User: The target is the YOU2-like small eukaryotic C2C2 zinc finger protein from Piroplasmida.

Target sequence: MGWFSSSDSGASSSSSGSSVGLMGRAEAFQKEVDAMLGEVTRMSLPLQKGAFECCVRCFDTGDDNLEKIGDCVKQCQERPERFGNAVQTELNQLQDALLSCQKRCVEKYSSKGSGDTESASVSMERCAVQCYDSNEGLLRDISSRLKSLHRNF

Starting minibinder: MNRDGLSPGEFARAIMEIFRMTIGNSVERYHRRMRREWVALFLDFAREYGLDEAETLRASLARARRMYP

Folding the sequences together gives this model.
């Protein structure tokens, strides 16, 4: 595996520095996302089971005030709903970050106008691969934030 | 679209398609898994407490689709 300099000068860029194509890099990132979502699933389902058990207890008090029972049920659902909403917000953030980064790669190298089709494609692919590299930190931060939220319940 | 010998414009579309086929697919699979697990959990709960399983299934599917579209 070797890395190469930028091709900003109009000299042909070195494509020999990349040993991993875009599909392979995306699949590697996908495996990390799948691992995180597996952990999210393991955190989410016990919260929902606990909420169901909590709701049953709302009807066990002998209190026949429907407004109080309804408030109790809403309170039981707060944790799984807050966690589910946080997961969705984080997944939206991740997808938006990756898409925005890759759109910038396309814009930067599609409009070079040089006529060197291979150089533009190589630069575009390298740029897109770097989008996954540069968002490894975001993926770790998402995982850490969701674990922290779950731990503080 | 043929991935071999792609023009820059075709490659640009392939970049976006690869993202959809990988990360997009993972999110979609996660949503399907969560919907399935929620329904299973509701049915287990309905069986434990003697609730109508058919109605519980109907209600849980509706909620699962709202939570995990």
């Amino acid at each position: 595996m070797g890395w190469f300099s930028s091709s900003d000068s109009g000299a042909s860029s070195s494509s020999s520095g990349s040993s991993v194509g875009l599909m392979g890099r995306a699949e590697a990132f996908q495996k990390e996302v799948d691992a995180m979502l597996g952990e999210v699933t393991r955190m989410s389902l016990p919260l929902q089971k606990g909420a169901f058990e909590c709701c049953v207890r709302c009807f066990d008090t002998g209190d026949d005030n429907l407004e109080k029972i309804g408030d109790c049920v809403k309170q039981c659902q707060e944790r799984p709903e807050r966690f589910g909403n946080a997961v969705q917000t984080e997944l939206n953030q991740l997808q938006d970050a990756l898409l925005s980064c890759q759109k910038r790669c396309v814009e930067k190298y599609s409009s070079k106008g040089s006529g060197d089709t291979e150089s533009a494609s190589v630069s575009m692919e390298r740029c897109a691969v770097q989008c996954y590299d540069s968002n490894e930190g975001l993926l770790r931060d998402i995982s850490s934030r969701l674990k922290s939220l779950h731990r503080n319940f | 679209m043929n991935r071999d010998g792609l023009s820059p414009g075709e490659f640009a579309r392939a970049i976006m398609e690869i993202f959809r086929m990988t990360i997009g697919n993972s999110v979609e699979r996660y949503h399907r898994r969560m919907r399935r697990e929620w329904v299973a959990l509701f049915l287990d709960f309905a069986r434990e407490y003697g609730l109508d399983e058919a109605e519980t299934l109907r209600a849980s599917l509706a909620r699962a689709r709202r939570m995990y579209p």

All structures are modeled, and each verdict on binding is a prediction drawn from a computed interface score.

What happens on changing binder alanine 12 to glutamate, tyrosine 30 to asparagine and phenylalanine 42 to glycine?

Reply: Predicted binding is far weaker, so the start remains the baseline. Binder Tyr30 lies against target Leu37, Val40, Val87 and Leu91; Asn30 keeps only Leu37, adding a hydrogen bond to target Thr41. Gly42 nearly loses target Phe52. Removing two rings from hydrophobic surfaces probably hurts, though no mutation is isolated.

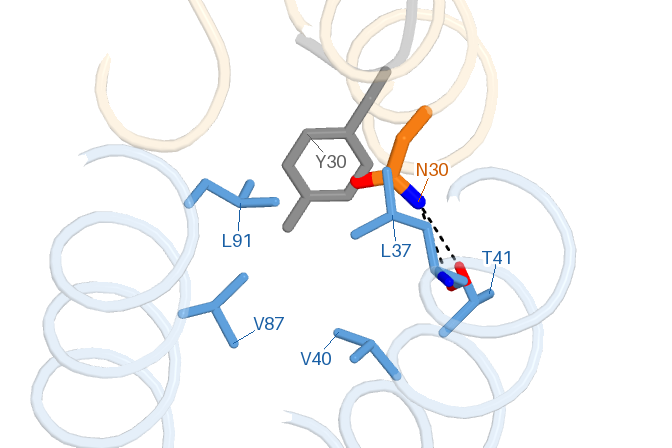
Binder tyrosine 30 (gray) to asparagine (orange), with target Leu37, Val40, Thr41, Val87 and Leu91 in blue. In every panel, a dashed line is a polar contact in that particular model; the text counts only contacts that most of the models share.

User: What about threonine 22 to tyrosine, arginine 33 to tryptophan and tyrosine 49 to methionine?

Reply: This mutant is far inferior by the score. It cannot be placed reliably, so its contacts are unknown. In the baseline, binder Thr22 sits against target Met23, Ala26, Glu27 and Gln30, and binder Arg33 hydrogen-bonds to target Thr41 and the Leu37 backbone. Bulky rings may fit poorly there.

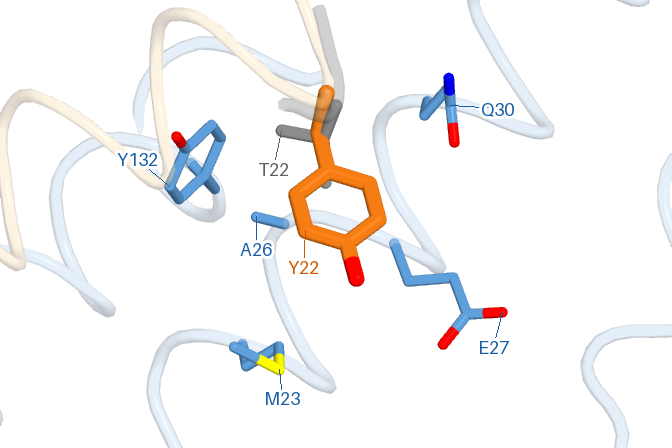
Binder threonine 22 to tyrosine, with target Met23, Ala26, Glu27 and Gln30.

User: And serine 26 to asparagine?

Reply: The predicted effect is negative. Binder Ser26 hydrogen-bonds to target Gln30 and Asp34. Asparagine keeps the Gln30 bond and reaches target Leu91, but loses Asp34, and the binder shifts. The site seems to suit a short polar side chain.

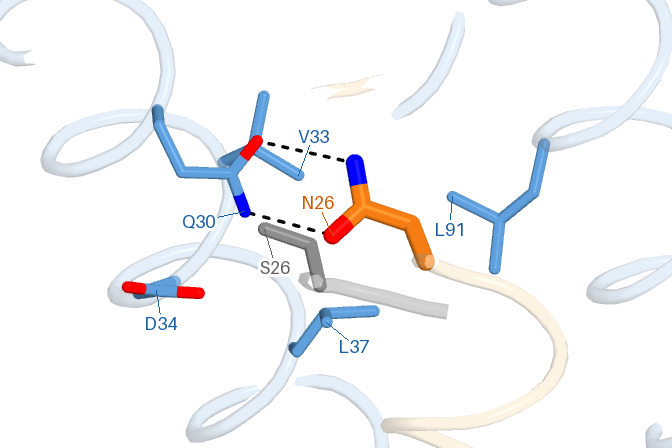
Binder serine 26 to asparagine, the old binder overlaid on the new pose, with target Gln30, Asp34 and Leu91.

User: How does phenylalanine 45 to tyrosine fare?

Reply: Predicted binding is about the same, and the baseline stays. Both rings touch target Phe52. Tyrosine trades contact with target Val56 for a hydrogen bond to Glu53, apparently an even exchange.

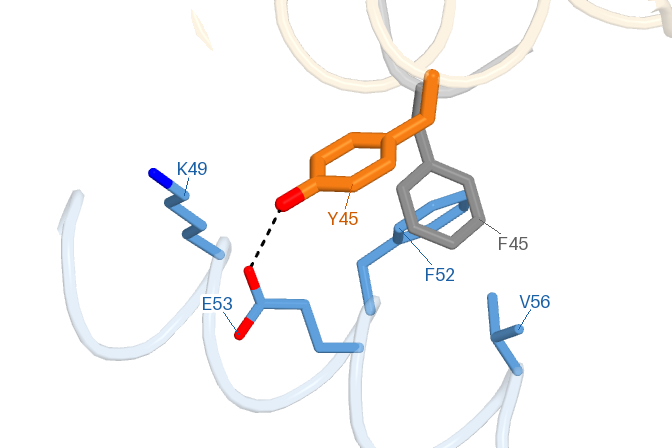
Binder phenylalanine 45 to tyrosine, with target Phe52, Glu53 and Val56.

User: What of alanine 12 to glutamine, phenylalanine 19 to glutamine and tyrosine 30 to arginine?

Reply: The combination is computed to be highly unfavorable. No dependable pose emerges. The original residues all meet hydrophobic target side chains, including Val106, Leu98 and Leu37 respectively, so polar replacements plausibly suit them poorly, but the blame cannot be divided.

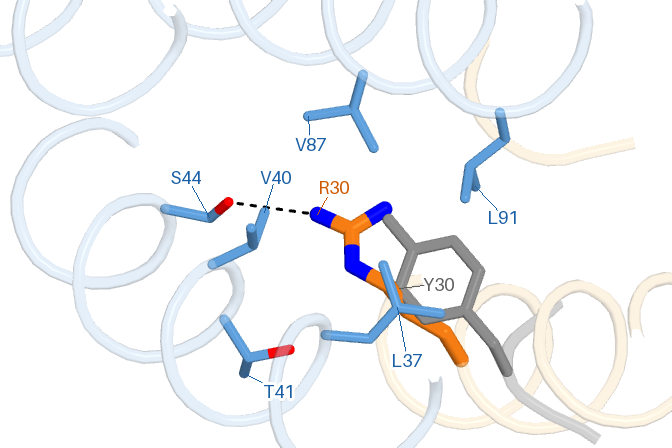
Binder tyrosine 30 to arginine, with target Leu37, Val40, Val87 and Leu91.

User: And phenylalanine 19 to valine?

Reply: Predicted binding is stronger, and this mutant becomes the baseline. Binder Val19 keeps target Leu98 and Leu99 and exchanges Gln95 for Gln102. Binder Met16 and Arg20 now reach target Leu99, and binder Ile23 reaches target Leu94, although binder Thr22 loses some packing. A smaller side chain may let this stretch of helix settle closer.

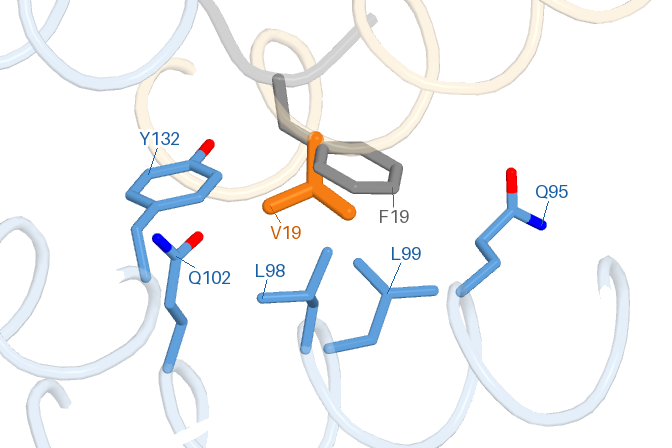
Binder phenylalanine 19 to valine, with target Gln95, Leu98, Leu99 and Gln102.

User: What does arginine 63 to histidine do?

Reply: The predicted effect is neutral, so arginine stays. From the binder's second helix, Arg63 forms a salt bridge with target Glu81 and a hydrogen bond with Gln77. Histidine makes no lasting contact, suggesting those interactions contribute little.

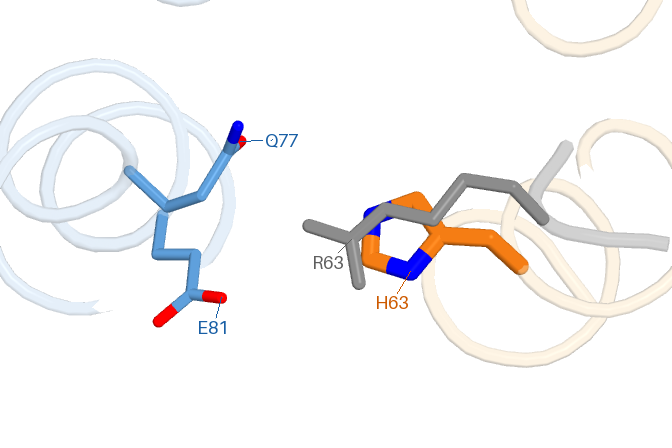
Binder arginine 63 to histidine, with target Gln77 and Glu81.

User: And phenylalanine 45 to leucine?

Reply: It is superior by the score and joins Val19 in the baseline. Binder Leu45 keeps target Phe52 and meets Lys49 instead of Val56. Binder Tyr49 gains target Glu53, and binder Leu51 gains target Phe52. Leucine may fit this surface better than a ring, even though binder Glu48 now lies near the like-charged target Glu53.

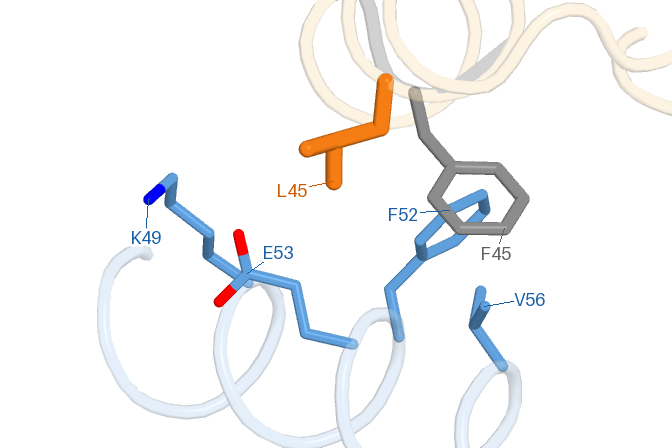
Binder phenylalanine 45 to leucine, with target Lys49, Phe52, Glu53 and Val56.

User: How about arginine 29 to lysine, arginine 33 to glutamate and leucine 51 to valine?

Reply: Together they weaken predicted binding. Binder Lys29 preserves the salt bridge to target Asp34 but drops the hydrogen bond to Gln30. Binder Glu33, lacking arginine's donors, loses the bonds to target Thr41 and the Leu37 backbone, and binder Val51 no longer holds target Phe52. Any of these losses could contribute.

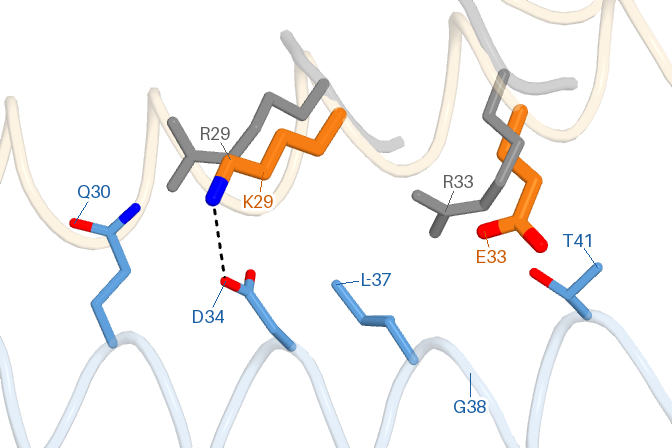
Binder arginine 33 to glutamate and arginine 29 to lysine, with target Gln30, Asp34, Leu37 and Thr41.

User: What about phenylalanine 42 to histidine?

Reply: The mutant is level by the score and is not kept. Either ring rests against target Gln48 and Phe52, so a more polar ring seems acceptable here.

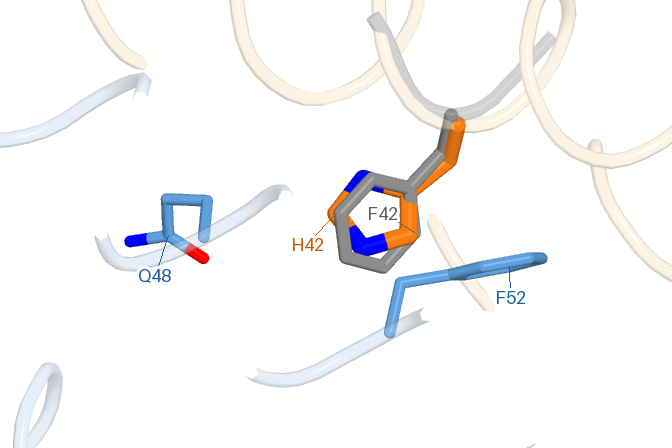
Binder phenylalanine 42 to histidine, with target Gln48 and Phe52.

User: And isoleucine 15 to glutamate?

Reply: This mutation is computed to be unfavorable. Binder Ile15 nestles among target Leu22, Val106, Met124 and Ala128. Glutamate keeps only Leu22 of these and hydrogen-bonds to target Gln102, which probably cannot repay putting a charge in a hydrophobic patch.

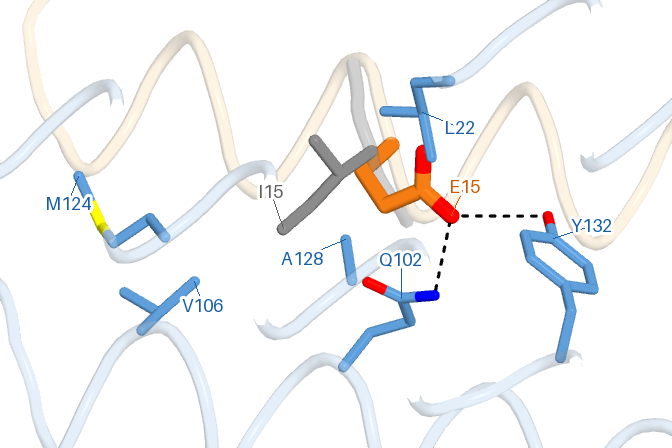
Binder isoleucine 15 to glutamate, with target Leu22, Gln102, Val106, Met124 and Ala128.

User: What comes of arginine 20 to alanine, isoleucine 23 to methionine and alanine 46 to glutamate?

Reply: The mutant is inferior by the score. Binder Ala20 gives up target Leu99, while binder Met23 retains target Leu94, Gln95 and Leu98. Binder Glu46 finds no stable partner. Lost packing may matter, but the contacts do not single out a cause.

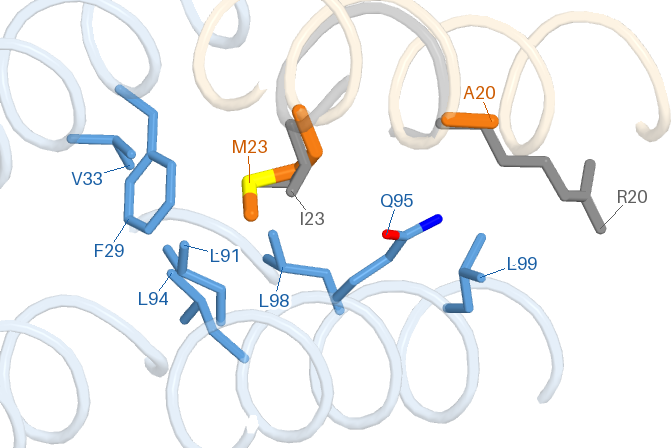
Binder isoleucine 23 to methionine and arginine 20 to alanine, with target Leu94, Gln95, Leu98 and Leu99.

User: And arginine 3 to leucine, valine 19 to glycine and phenylalanine 42 to histidine?

Reply: The predicted effect is positive, and all three enter the baseline. Binder position 3, in a loop, swaps a salt bridge with target Glu125 for hydrophobic contact with Leu22. Binder Gly19 only grazes the target, and His42 adds a hydrogen bond to target Gln48. Histidine alone is neutral, so the gain presumably involves at least one of the other mutations.

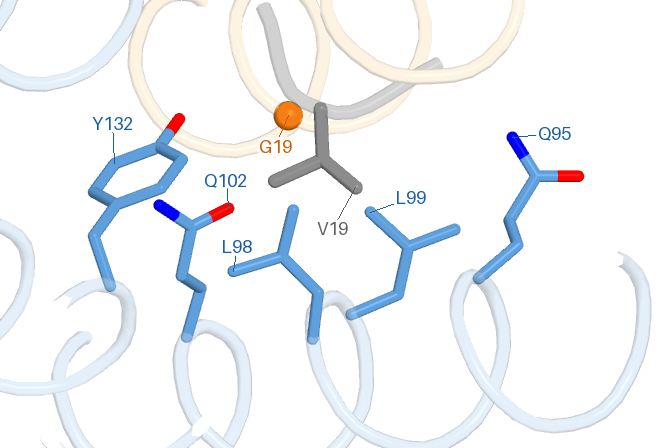
Binder valine 19 to glycine, with target Leu98, Leu99, Gln102 and Tyr132.

User: How does leucine 51 to lysine compare?

Reply: Predicted binding hardly changes, and leucine stays. Lysine in this binder loop largely lets go of target Phe52, so that contact looks dispensable.

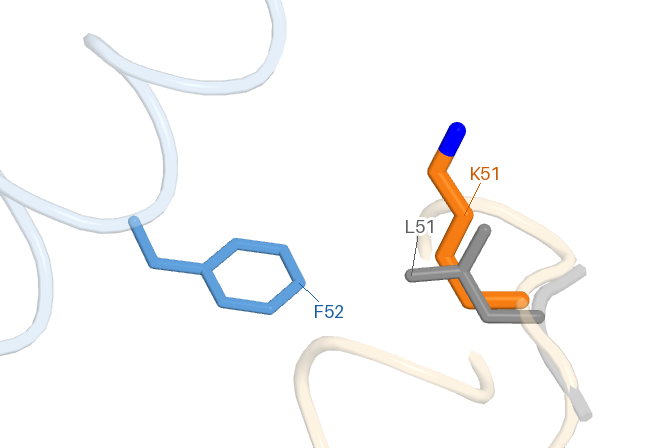
Binder leucine 51 to lysine, with target Phe52.

User: And phenylalanine 11 to tyrosine?

Reply: It is computed to be neutral, leaving the baseline unchanged. Both rings lie against target Ser121 and Glu125; tyrosine also touches target Met124, without evident benefit.

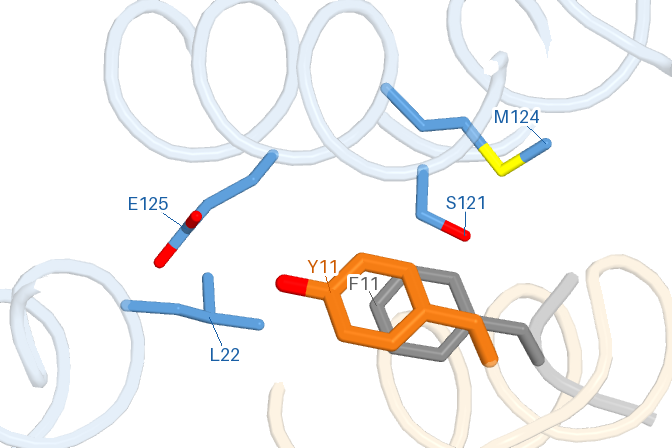
Binder phenylalanine 11 to tyrosine, with target Ser121, Met124 and Glu125.

User: What about tyrosine 30 to isoleucine?

Reply: Predicted binding is much weaker. Binder Tyr30 spans target Leu37, Val40 and Val87, whereas isoleucine reaches only Leu37. Nearby, binder Arg33 loses both its hydrogen bonds. This single mutation suggests that hydrophobicity is not enough and the site needs the ring's reach.

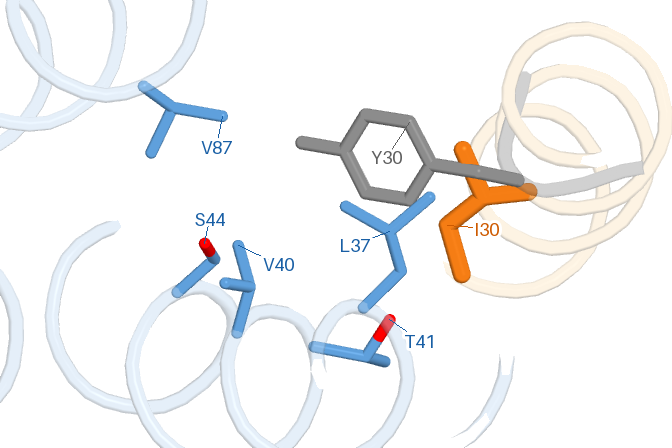
Binder tyrosine 30 to isoleucine, with target Leu37, Val40, Thr41 and Val87.

User: And leucine 41 to isoleucine?

Reply: The two are comparable by the score, so leucine remains. Isoleucine keeps target Lys49 and trades target Gln48 for target Leu45. Either branching pattern appears to fit.

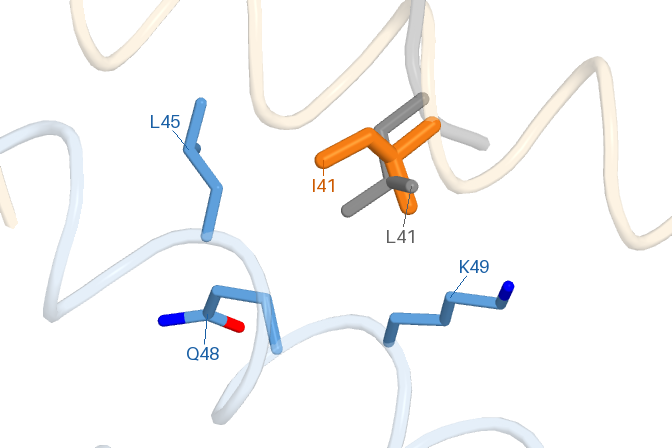
Binder leucine 41 to isoleucine, with target Leu45, Gln48 and Lys49.

User: What of proline 8 to threonine, methionine 34 to tyrosine and leucine 45 to tyrosine?

Reply: The predicted effect is strongly negative. Binder Thr8 loses target Thr117, binder Tyr34 moves from target Thr41 toward target Leu45, and binder Tyr45 exchanges target Lys49 for Glu53. Binder Arg33 again loses its hydrogen bonds, perhaps displaced by the neighboring ring. Tyrosine at 45 only matches phenylalanine in the earlier mutant, so it may also undo leucine's advantage.

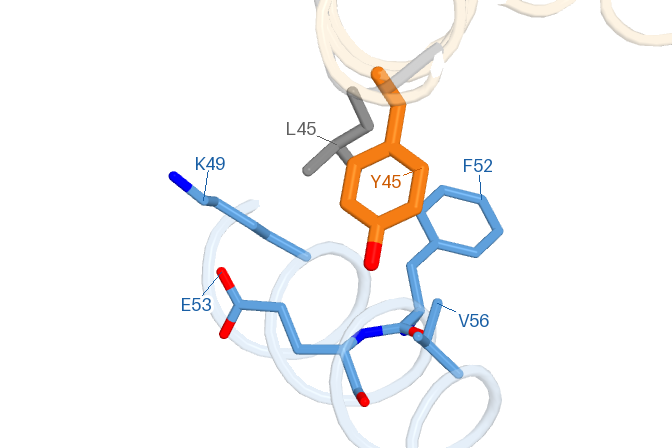
Binder leucine 45 to tyrosine, with target Lys49, Phe52 and Glu53.

User: Which design ranks highest overall?

Reply: The baseline carrying arginine 3 to leucine, phenylalanine 19 to glycine, phenylalanine 42 to histidine and phenylalanine 45 to leucine. Its predicted binding is far stronger than the start's, and its interface is modeled with confidence.

Its sequence: MNLDGLSPGEFARAIMEIGRMTIGNSVERYHRRMRREWVALHLDLAREYGLDEAETLRASLARARRMYP

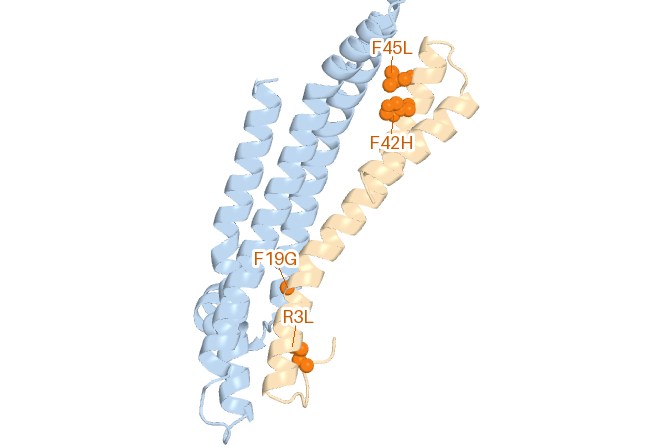
The whole final complex, with the target pale blue, the binder pale orange and side chains that differ from the start as orange spheres.

User: What does this target want from a binder?

Reply: The predictions favor one long helix carrying most of the interface. Its clearest anchors are binder Tyr30, a large ring spanning target Leu37, Val40 and Val87, and binder Ile15, a hydrophobic side chain against target Leu22, Met124 and Ala128. They also favor a short polar residue at binder 26 for target Gln30 and Asp34. Arginines at binder 29 and 33 appear useful for bonding to target Asp34 and Thr41, though they are changed only in combinations.

Smaller residues do better at two binder positions: valine or, in combination, glycine at 19, and leucine at 45 beside target Phe52. Either phenylalanine or histidine serves at binder 42, and leucine at 3 may help. Binder positions 11, 41, 51 and 63 tolerate the substitutions tried.

The predictions argue against shortening binder Tyr30, placing a negative charge at 15, enlarging Ser26 to asparagine or restoring a ring at 45, and probably against anything that disturbs the hydrogen bonds of binder Arg33.